# A minibinder against Pedobacter sigma-24

The binder covered a mostly helical surface of RNA polymerase subunit sigma-24 from Pedobacter. Leucines, isoleucines and valines, many near the target's C-terminus, formed a hydrophobic patch edged by arginines and lysines.

Target sequence: MSPKPLPDEEKILSRISAGDQSAFKLVYDHYQQMVFSRALYLLKSESHAEEVLQDVMLKLWLSASNLKENSNLAAFLTTLTRNRSFQLLRRKVLESKAEVEMGKQWKEYHNETEENILLSDVRKKLHDGVNSLPPQQKLVYELCRNQGYKYEQAADIMNLSVETVKAYMKLALRFLRAYLKNNTDAVIIAIIFKLL

Starting binder sequence: DDDDDSLDNFFTGEPLDDDRGLIADIAWLLFGDDDDDDDDESLEGQIDSLIESILDYLDEKFGLTPEDRDFFESELRRFFEDLAQ

Structure prediction before any mutation:
Amino acid sequence: MSPKPLPDEEKILSRISAGDQSAFKLVYDHYQQMVFSRALYLLKSESHAEEVLQDVMLKLWLSASNLKENSNLAAFLTTLTRNRSFQLLRRKVLESKAEVEMGKQWKEYHNETEENILLSDVRKKLHDGVNSLPPQQKLVYELCRNQGYKYEQAADIMNLSVETVKAYMKLALRFLRAYLKNNTDAVIIAIIFKLL
Amino acid sequence: DDDDDSLDNFFTGEPLDDDRGLIADIAWLLFGDDDDDDDDESLEGQIDSLIESILDYLDEKFGLTPEDRDFFESELRRFFEDLAQ
């Protein structure tokens, strides 16, 4: 829940860009609880929420001269809070994964992105799930998903009706969904990483 | 039935070779199918349902303000509609 804007926020922002620490303190005191509470909801950690608060307010201080004269300060701070909180959430997820891999004799450092590490695990799980499918379901999935055949083409290749191919695909998708159920958090975090 | 090609397009149409395609495939697997593909929903309607399920999950896990929910809805729609082309 955003607090109401300060009186004359445009002038307060101009004072901040000129180095006026009193103006900055007004904004800090007015918005700090909004920023902290938002970060705490996302991160479930008081220490990380305090880190977000400090980073957001520092960014405001350093960027005040670049804000447009009609900027909505609450919206700007909300955006910074969300973006920084998701960056820390991404790191938290990757650190948890690295701890598991280190217990399994993890050894090699590469210039891979954090997203590549997360996606590699999801990709392996999907591959294992597909290999666990009954043979006809696996073949339908591979023809249509991996090789791009339409259902009619797969039906011709397999000497089945289109209805049977569609039924096999539905069964395959239901199996794969159940197989991946324990990876929902990893997939959602990967989506967030690609959006941000 | 041309109006209900959305799931077919993601799983039977053009292959998705990059990380975006993998993410979309898994998202559809996890959040996209409680309907029988009743053929009554358009691609846009199926994308709407997918996005709502993802937003509900994000809200449950992280707590979204209405503004955050609107932001993610817009970005998710862009993501899935770009892939559907």
């Amino acid at each position: 829940m955003s607090p109401k804007p300060l009186p004359d926020e445009e002038k307060i922002l101009s004072r901040i860009s000129a180095g006026d620490q009193s103006a900055f303190k007004l904004v800090y005191d007015h918005y700090q609880q909004m920023v902290f509470s938002r970060a705490l909801y996302l991160l479930k950690s008081e220490s990380h929420a305090e880190e977000v608060l400090q980073d957001v307010m520092l960014k405001l201080w350093l960027s005040a001269s670049n804000l447009k004269e009609n900027s909505n300060l609450a919206a700007f701070l909300t955006t910074l809070t969300r973006n920084r909180s998701f960056q820390l959430l991404r790191r938290k997820v990757l650190e948890s994964k690295a701890e598991v891999e280190m217990g399994k004799q993890w050894k090699e450092y590469h210039n891979e992105t954090e997203e590549n590490i997360l996606l590699s695990d999801v990709r392996k799980k999907l591959h294992d799930g597909v290999n666990s499918l009954p043979p006809q379901q696996k073949l339908v999935y591979e023809l249509c998903r991996n090789q791009g055949y339409k259902y009619e083409q797969a039906a011709d290749i397999m000497n089945l009706s289109v209805e049977t191919v569609k039924a096999y695909m539905k069964l395959a998708l239901r199996f794969l969904r159940a197989y991946l159920k324990n990876n929902t958090d990893a997939v959602i975090i990967a989506i967030i990483f690609k959006l941000l | 039935d041309d109006d209900d090609d959305s799931l077919d397009n993601f799983f039977t149409g053009e292959p998705l070779d990059d990380d975006r395609g993998l993410i979309a495939d898994i998202a559809w697997l996890l959040f996209g199918d409680d309907d029988d593909d009743d053929d009554d929903e358009s691609l846009e309607g199926q994308i709407d349902s997918l996005i709502e399920s993802i937003l509900d999950y994000l809200d449950e896990k992280f707590g979204l303000t209405p503004e955050d929910r609107d932001f993610f809805e817009s970005e998710l729609r862009r993501f899935f509609e770009d892939l559907a082309q």

Binder helix 1 lay against target residues including Leu119, Val122, Leu180 and Val187, while helix 2 covered Ile188 and Ile192 and helix 3 reached Phe86, Leu195 and Leu196. Residues numbered above 85 belong to the target, and the rest belong to the binder unless labelled otherwise.

All structures and effects came from computation, not from experiment. Each candidate was compared with its parent, the best design up to that point.

## Helix 1 and its surroundings

Candidate 1 carried F10A+L16P+L58Y. Loop residues Phe10 and Leu16 had grazed Arg145, and Leu58 in helix 2 had rested on Ile188 and Ile192. The set was predicted to be neutral and was not kept. The binder shifted and both loop contacts vanished, but Tyr58 covered the same isoleucines, apparently standing in for leucine.

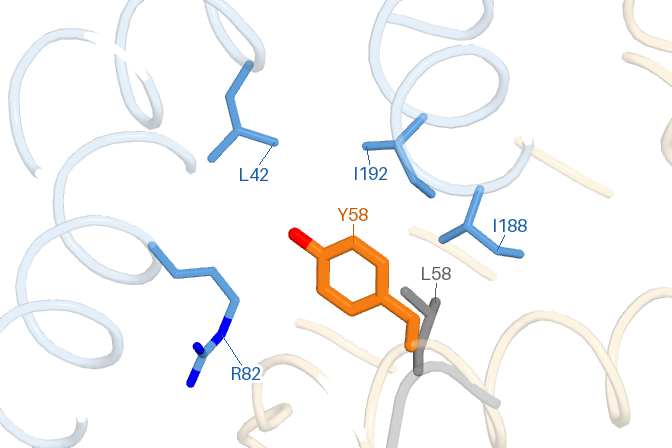
L58Y with target Leu42, Arg82, Ile188 and Ile192, showing the old side chain in gray, the new in orange and target residues in blue. Only one of the repeated predictions is pictured each time, with dashes for its possible hydrogen bonds; the description keeps to bonds found in a majority of the models.

Candidate 2 combined I23V+L29F+F72Y. In helix 1, Ile23 had touched Leu119, Ala190, Ile191 and Lys194, and Leu29 had met Leu173 and Leu176, its backbone bonded to Arg177. Phe72 in helix 3 had leaned on Phe86. The modelled interface deteriorated, and the parent stayed. The binder could not be placed reliably, so no contacts explained the loss.

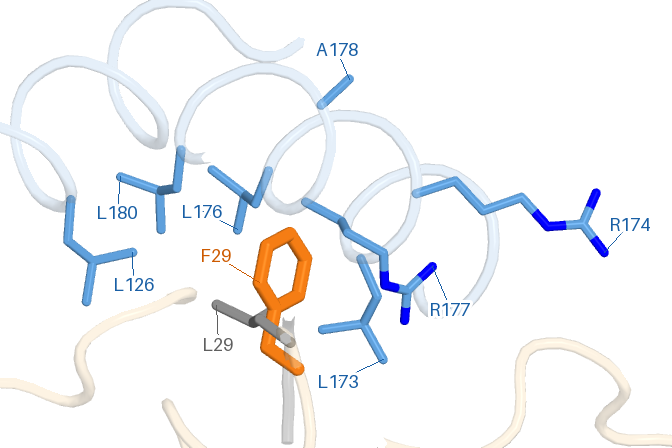
L29F, laid onto the parent's pose, with target Leu126, Leu173, Arg177 and Leu180.

Candidate 3, D33L, altered a loop aspartate with no lasting target contact. It was predicted to be harmless but no advance, and was set aside. Leu33 only brushed Arg177, probably burying too little surface to matter.

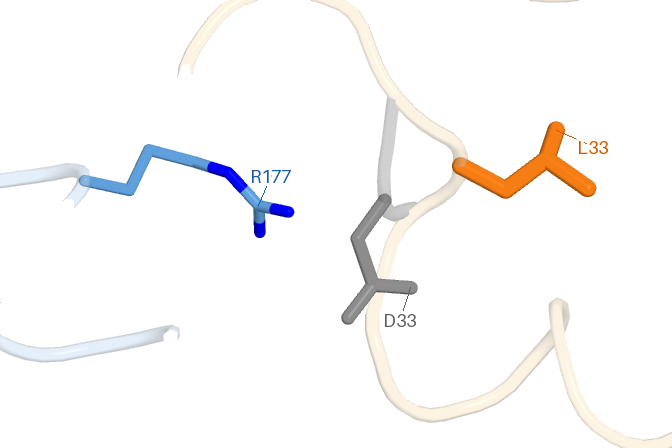
D33L beside target Arg177.

Candidate 4 made the single edit L22F in helix 1, where leucine had lain against Arg123. The edit was predicted to boost binding, and this design became the parent. Phe22 retained Arg123 and also reached Leu119, Val122 and Leu126. The ring likely covered hydrophobic surface that leucine had left exposed, outweighing the loss of Asp19's salt bridge to Lys194.

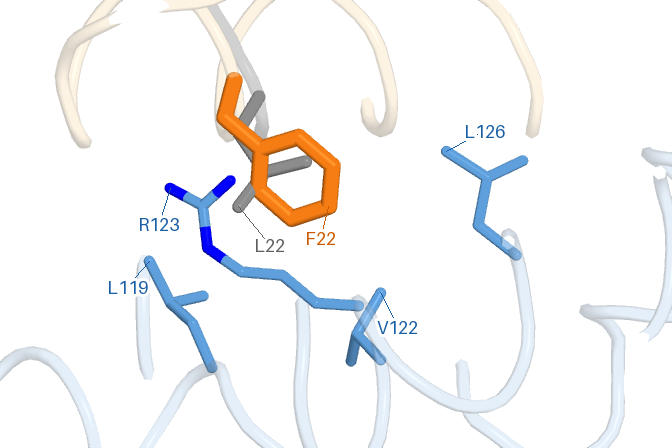
L22F with target Leu119, Val122, Arg123 and Leu126.

Candidate 5, G13Y+F22K+D34E+E75M, replaced that ring along with three other residues. Gly13 had skimmed Cys144, Arg145 and Gly148, Asp34 had formed salt bridges with Arg174 and Arg177, and Glu75 had touched Leu195. Predicted to be deleterious, the set was dropped. In a shifted pose, Met75 added Ile192, but Tyr13 found no steady partner, Glu34 kept only Arg177 and Lys22 scarcely reached Arg123. Lysine probably suited a hydrophobic site beside an arginine poorly, though its effect was not isolated.

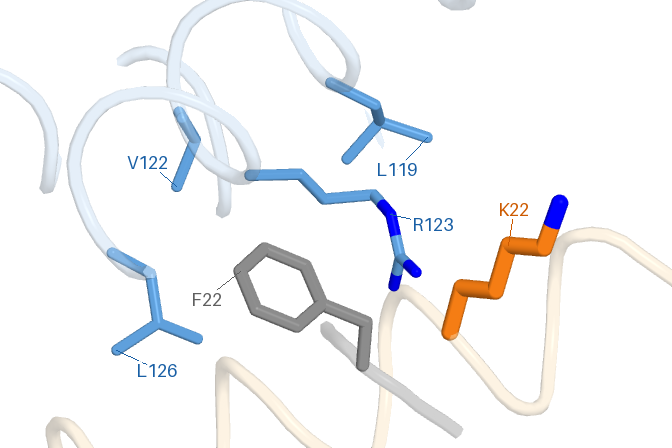
F22K with target Leu119, Val122, Arg123 and Leu126.

In candidate 6, P15K+I26F, loop residue Pro15 had lightly touched Arg145 and Asn146, and Ile26 in helix 1 had sat against Val122 and Val187. The pair was predicted to diminish binding and was discarded. Lys15 made no steady contact, and Phe26 traded Val187 for Leu180 as the binder moved. The ring may have been too bulky, or the lysine unwelcome near Arg145.

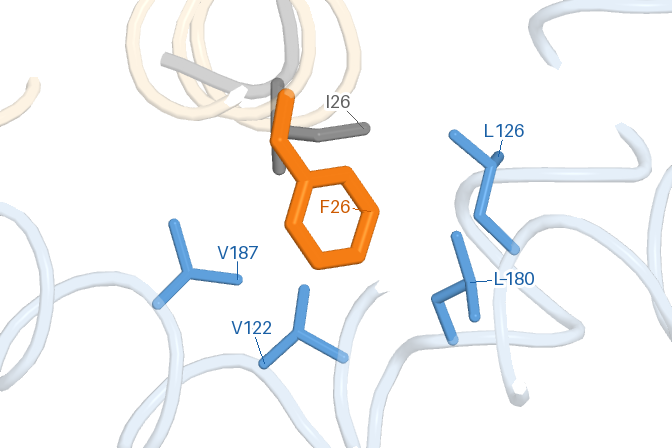
I26F with target Val122, Leu126, Leu180 and Val187.

## The edge around Arg145

Candidate 7 introduced D4M+D25Y+D34E+E75R. Asp4 had had no steady partner, Asp25 in helix 1 had paired with Arg145, Asp34 had paired with Arg174 and Arg177, and Glu75 had touched Leu195. The modelled interface improved, and all four edits were carried forward. In an adjusted pose, Tyr25 lay against Tyr141 and Arg145 and hydrogen-bonded to both. Glu34 rested on Arg177 and Arg75 on Leu196, while Met4 stayed free. Tyrosine's mix of ring surface and polar hydroxyl plausibly suited this edge, but the credit could not be divided.

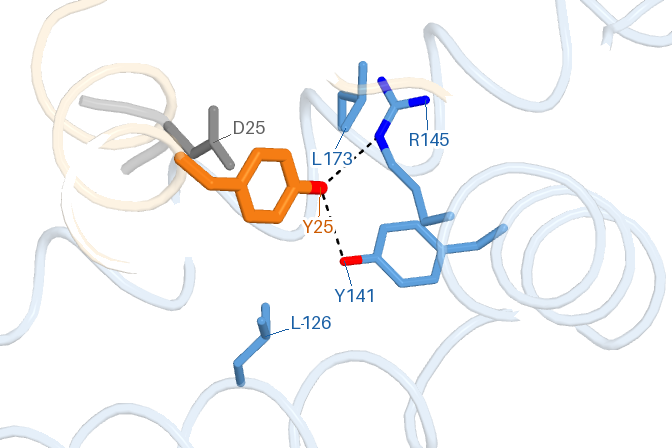
D25Y with target Leu126, Tyr141, Arg145 and Leu173.

Candidate 8, D1Y+F11L, changed the N-terminal loop, where Asp1 had made no stable contact and Phe11 had grazed Arg145. The prediction was neutral, so the parent was retained. The pose shifted, but neither new residue held on to the target, suggesting that these side chains contributed little.

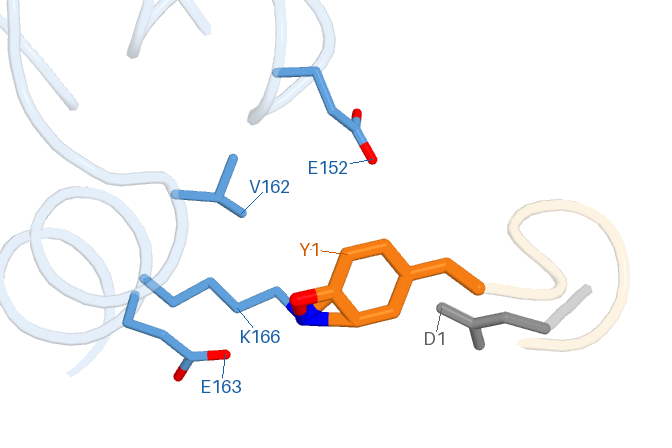
D1Y, with the old binder laid onto the new pose, near target Glu152, Val162, Glu163 and Lys166.

## The hydrophobic face across the helices

Candidate 9 paired A27R+F62L. Ala27 in helix 1 had touched Leu195, and Phe62 in helix 2 had contacted Leu89 and Ile189. The modelled interface deteriorated sharply, and neither edit was kept. Arg27 now met Phe193, while Leu62 met Phe86 and bonded through its backbone to target Arg82. The binder had moved, separating Ile23 from Lys194 and Leu195. A long charged residue at 27, a smaller one at 62, or both may have disturbed the fit.

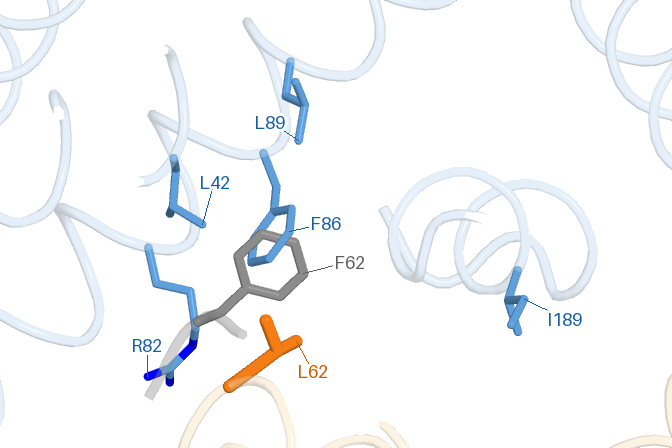
F62L with target Leu42, Arg82, Phe86, Leu89 and Ile189.

Candidate 10 was D19Q+F62D+L64I+F79D. Asp19 had touched Leu119 and formed a salt bridge with Arg123, Phe62 had met Leu89 and Ile189, and Phe79 in helix 3 had covered Leu195. Leu64 had had no regular partner. The combination was predicted to be harmful and was rejected. Gln19 lost the salt bridge, Asp62 merely brushed Phe86, and neither Ile64 nor Asp79 engaged the target. Placing carboxylates where rings had covered nonpolar surface was a likely cost.

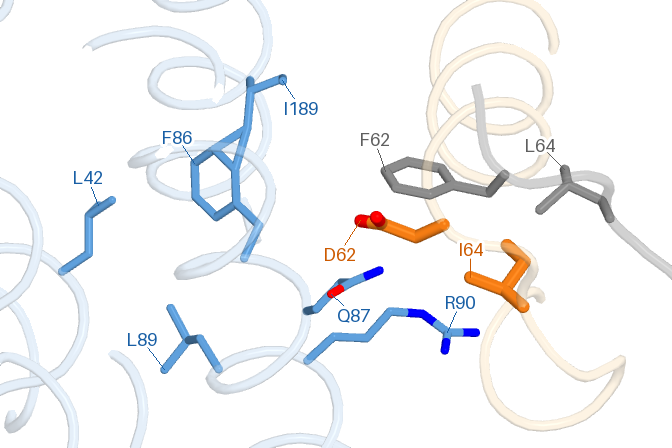
F62D+L64I with target Leu42, Phe86, Leu89 and Ile189.

Candidate 11, F22W+F31E+L58K+F72Y, involved all three helices. Phe22 had occupied its site around Val122, Phe31 had covered Ile188 and Ile192, Leu58 had touched Ile192, and Phe72 had met Phe86 and Leu196. These edits were predicted to diminish binding greatly and went no further. No dependable pose emerged. Charges facing the isoleucines were a plausible cause, though the larger rings could also have contributed.

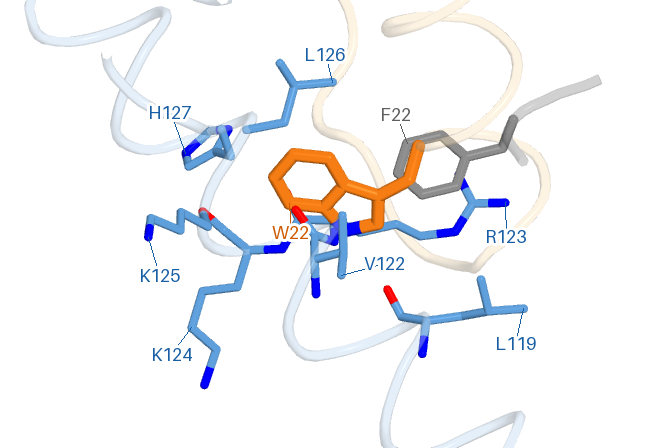
F22W, laid onto the parent's pose, with target Leu119, Val122, Arg123 and Leu126.

Candidate 12 carried D1E+F22Y+L29D+L58Y. Asp1 had been free, Phe22 and Leu58 had held the contacts just described, and Leu29 had lain against Arg177 and Leu180. The set was predicted to be strongly deleterious, leaving the parent in place. Again the binder's position was too uncertain to read contacts. Since L58Y had been tolerated in candidate 1, suspicion fell more on the charge at 29 or the hydroxyl at 22.

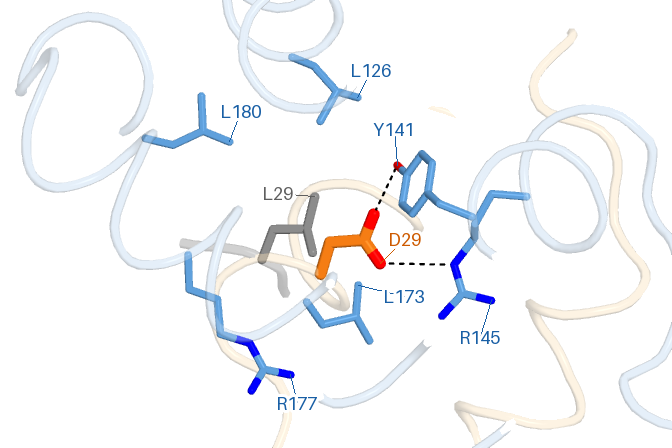
L29D with target Leu126, Leu173, Arg177 and Leu180.

## Along the target's C-terminal helix

In candidate 13, L58M+T65S+E81R, Leu58 had touched Ile192, while Thr65 in a loop and Glu81 in helix 3 had lacked steady contacts. The trio was predicted to be beneficial and made the new parent. Met58 spanned Ile188 and Ile192, Ser65 met target Tyr41, and Arg81 remained unengaged. Flexible methionine may have fitted the branched isoleucines better, although the serine contact could also account for the gain.

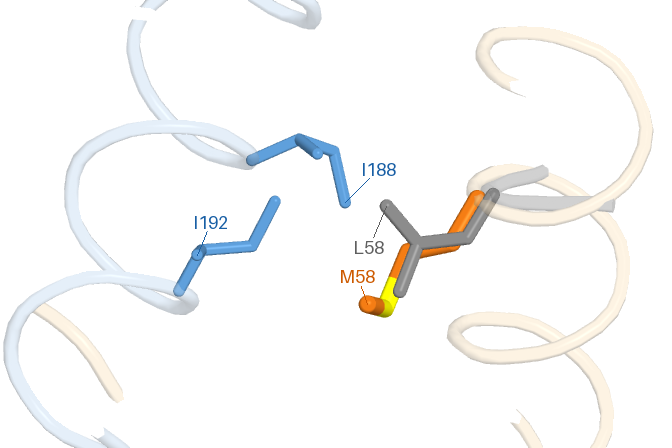
L58M, with the old binder laid onto the new pose, beside target Ile188 and Ile192.

Candidate 14 tested F31L+R75Q. Phe31 had rested on Thr184 and Ile188, and Arg75 had lain against Leu195 and hydrogen-bonded to its backbone. The modelled interface held roughly level, and the edits were not adopted. Leu31 only skimmed Arg177, Thr184 and Ile188, and Gln75 touched Leu195 without the hydrogen bond. A new salt bridge from Glu67 to target Arg38 may have offset these losses.

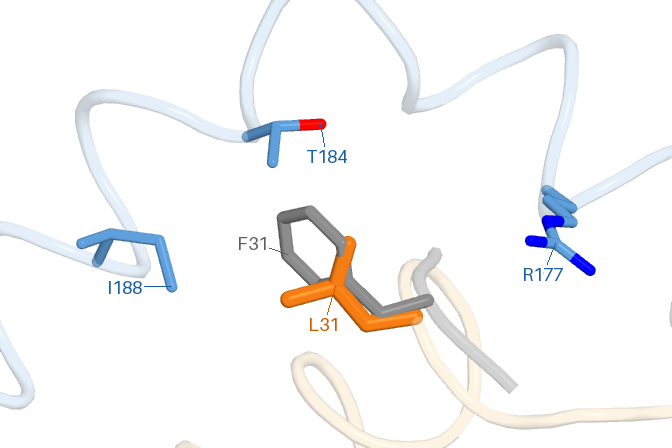
F31L with target Arg177, Thr184 and Ile188.

Candidate 15, F71W, enlarged a helix 3 ring that had leaned on target Arg82. This was predicted to be neutral, so phenylalanine stayed. Trp71 kept that contact and added Leu196, but neighbouring Phe72 lost Leu196, which suggested that packing had simply been redistributed.

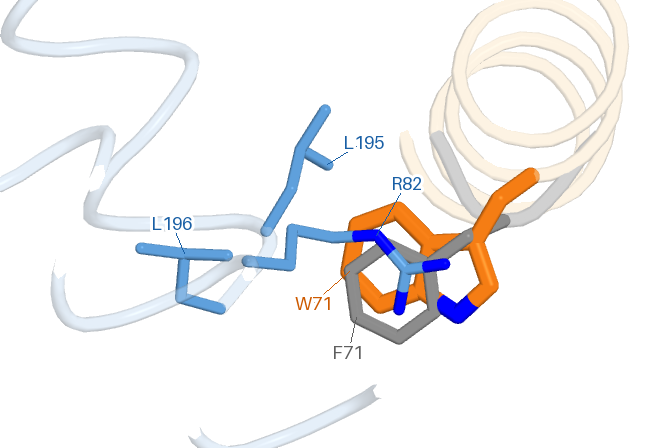
F71W with target Arg82, Leu195 and Leu196.

Candidate 16 joined D18S+A27L. Asp18, just before helix 1, had grazed Arg123, and Ala27 had scarcely reached Val187 and Ile191. The pair was predicted to be helpful and was carried forward. Leu27 packed against both of those nonpolar residues, and the Ser18 backbone hydrogen-bonded to Arg123. Leucine probably filled space that alanine had left open, though the loop edit may have shared in the gain.

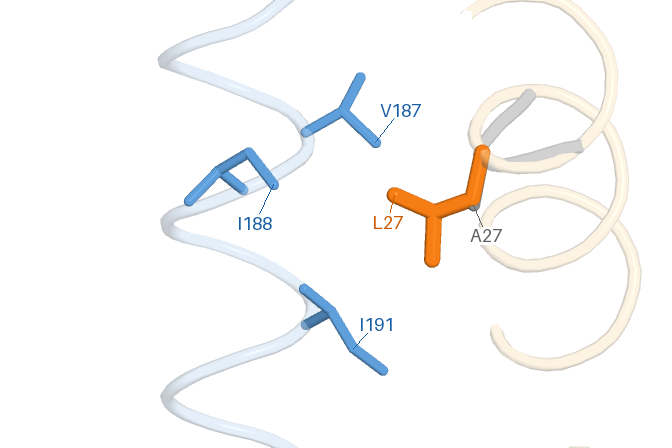
A27L with target Val187, Ile188 and Ile191.

Candidate 17 was D17N+F72V. The Asp17 backbone had bonded to Arg123, and Phe72 had contacted Phe86, Ile192, Leu195 and Leu196. The modelled interface deteriorated, and the parent stood. Asn17 preserved the backbone bond, but Val72 reached only Phe86 and Leu196, and Leu27 slipped from Val187 and Ile191 to Ile192. Valine was probably too short to replace the ring.

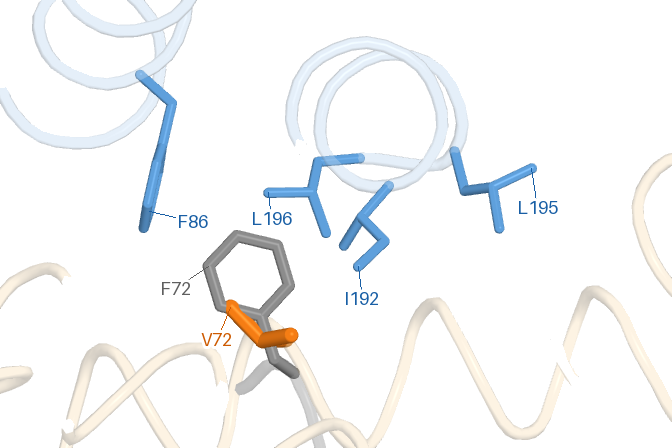
F72V with target Phe86, Ile192, Leu195 and Leu196.

## The whole interface

Candidate 16 was the best design overall, with a confidently modelled interface that was greatly improved over the start. It carried D4M+D18S+L22F+D25Y+A27L+D34E+L58M+T65S+E75R+E81R.

Final binder sequence: DDDMDSLDNFFTGEPLDSDRGFIAYILWLLFGDEDDDDDDESLEGQIDSLIESILDYMDEKFGLSPEDRDFFESRLRRFFRDLAQ

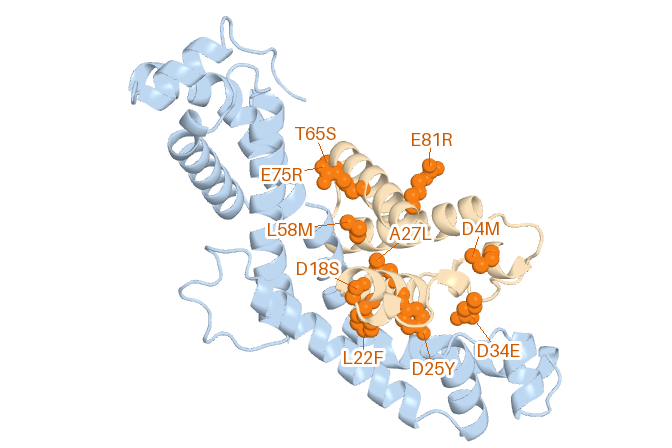
The final complex, with the target in pale blue, the binder in pale orange and side chains that differ from the start as orange spheres.

The predictions favored a broad hydrophobic face with side chains sized to their sites. Phenylalanine at binder position 22, against Val122, Arg123 and Leu126, was the only gain traced to a single edit. The favored helix 1 also had aliphatic residues at 23, 26, 27, 29 and 30, and tyrosine at 25 to meet Tyr141 and Arg145. Tyr57, Met58, Phe62, Phe72 and Phe79 covered the target's C-terminal stretch and the patch around Phe86.

At the rim, the best model paired Asp8, Asp19, Glu34 and Asp68 with target arginines and Lys61 with Asp185, while the backbone of residues 16 to 18 held Arg123.

The predictions disfavored combinations that put charge at 22, 27, 29, 31, 58, 62 or 79, shrank the rings at 62 or 72, placed phenylalanine at 26 or 29, or used larger, more polar rings at 22 or 72. Each of these warnings rested on grouped edits. Adding hydrophobic side chains at loose loop positions such as 1 and 33 brought no predicted benefit.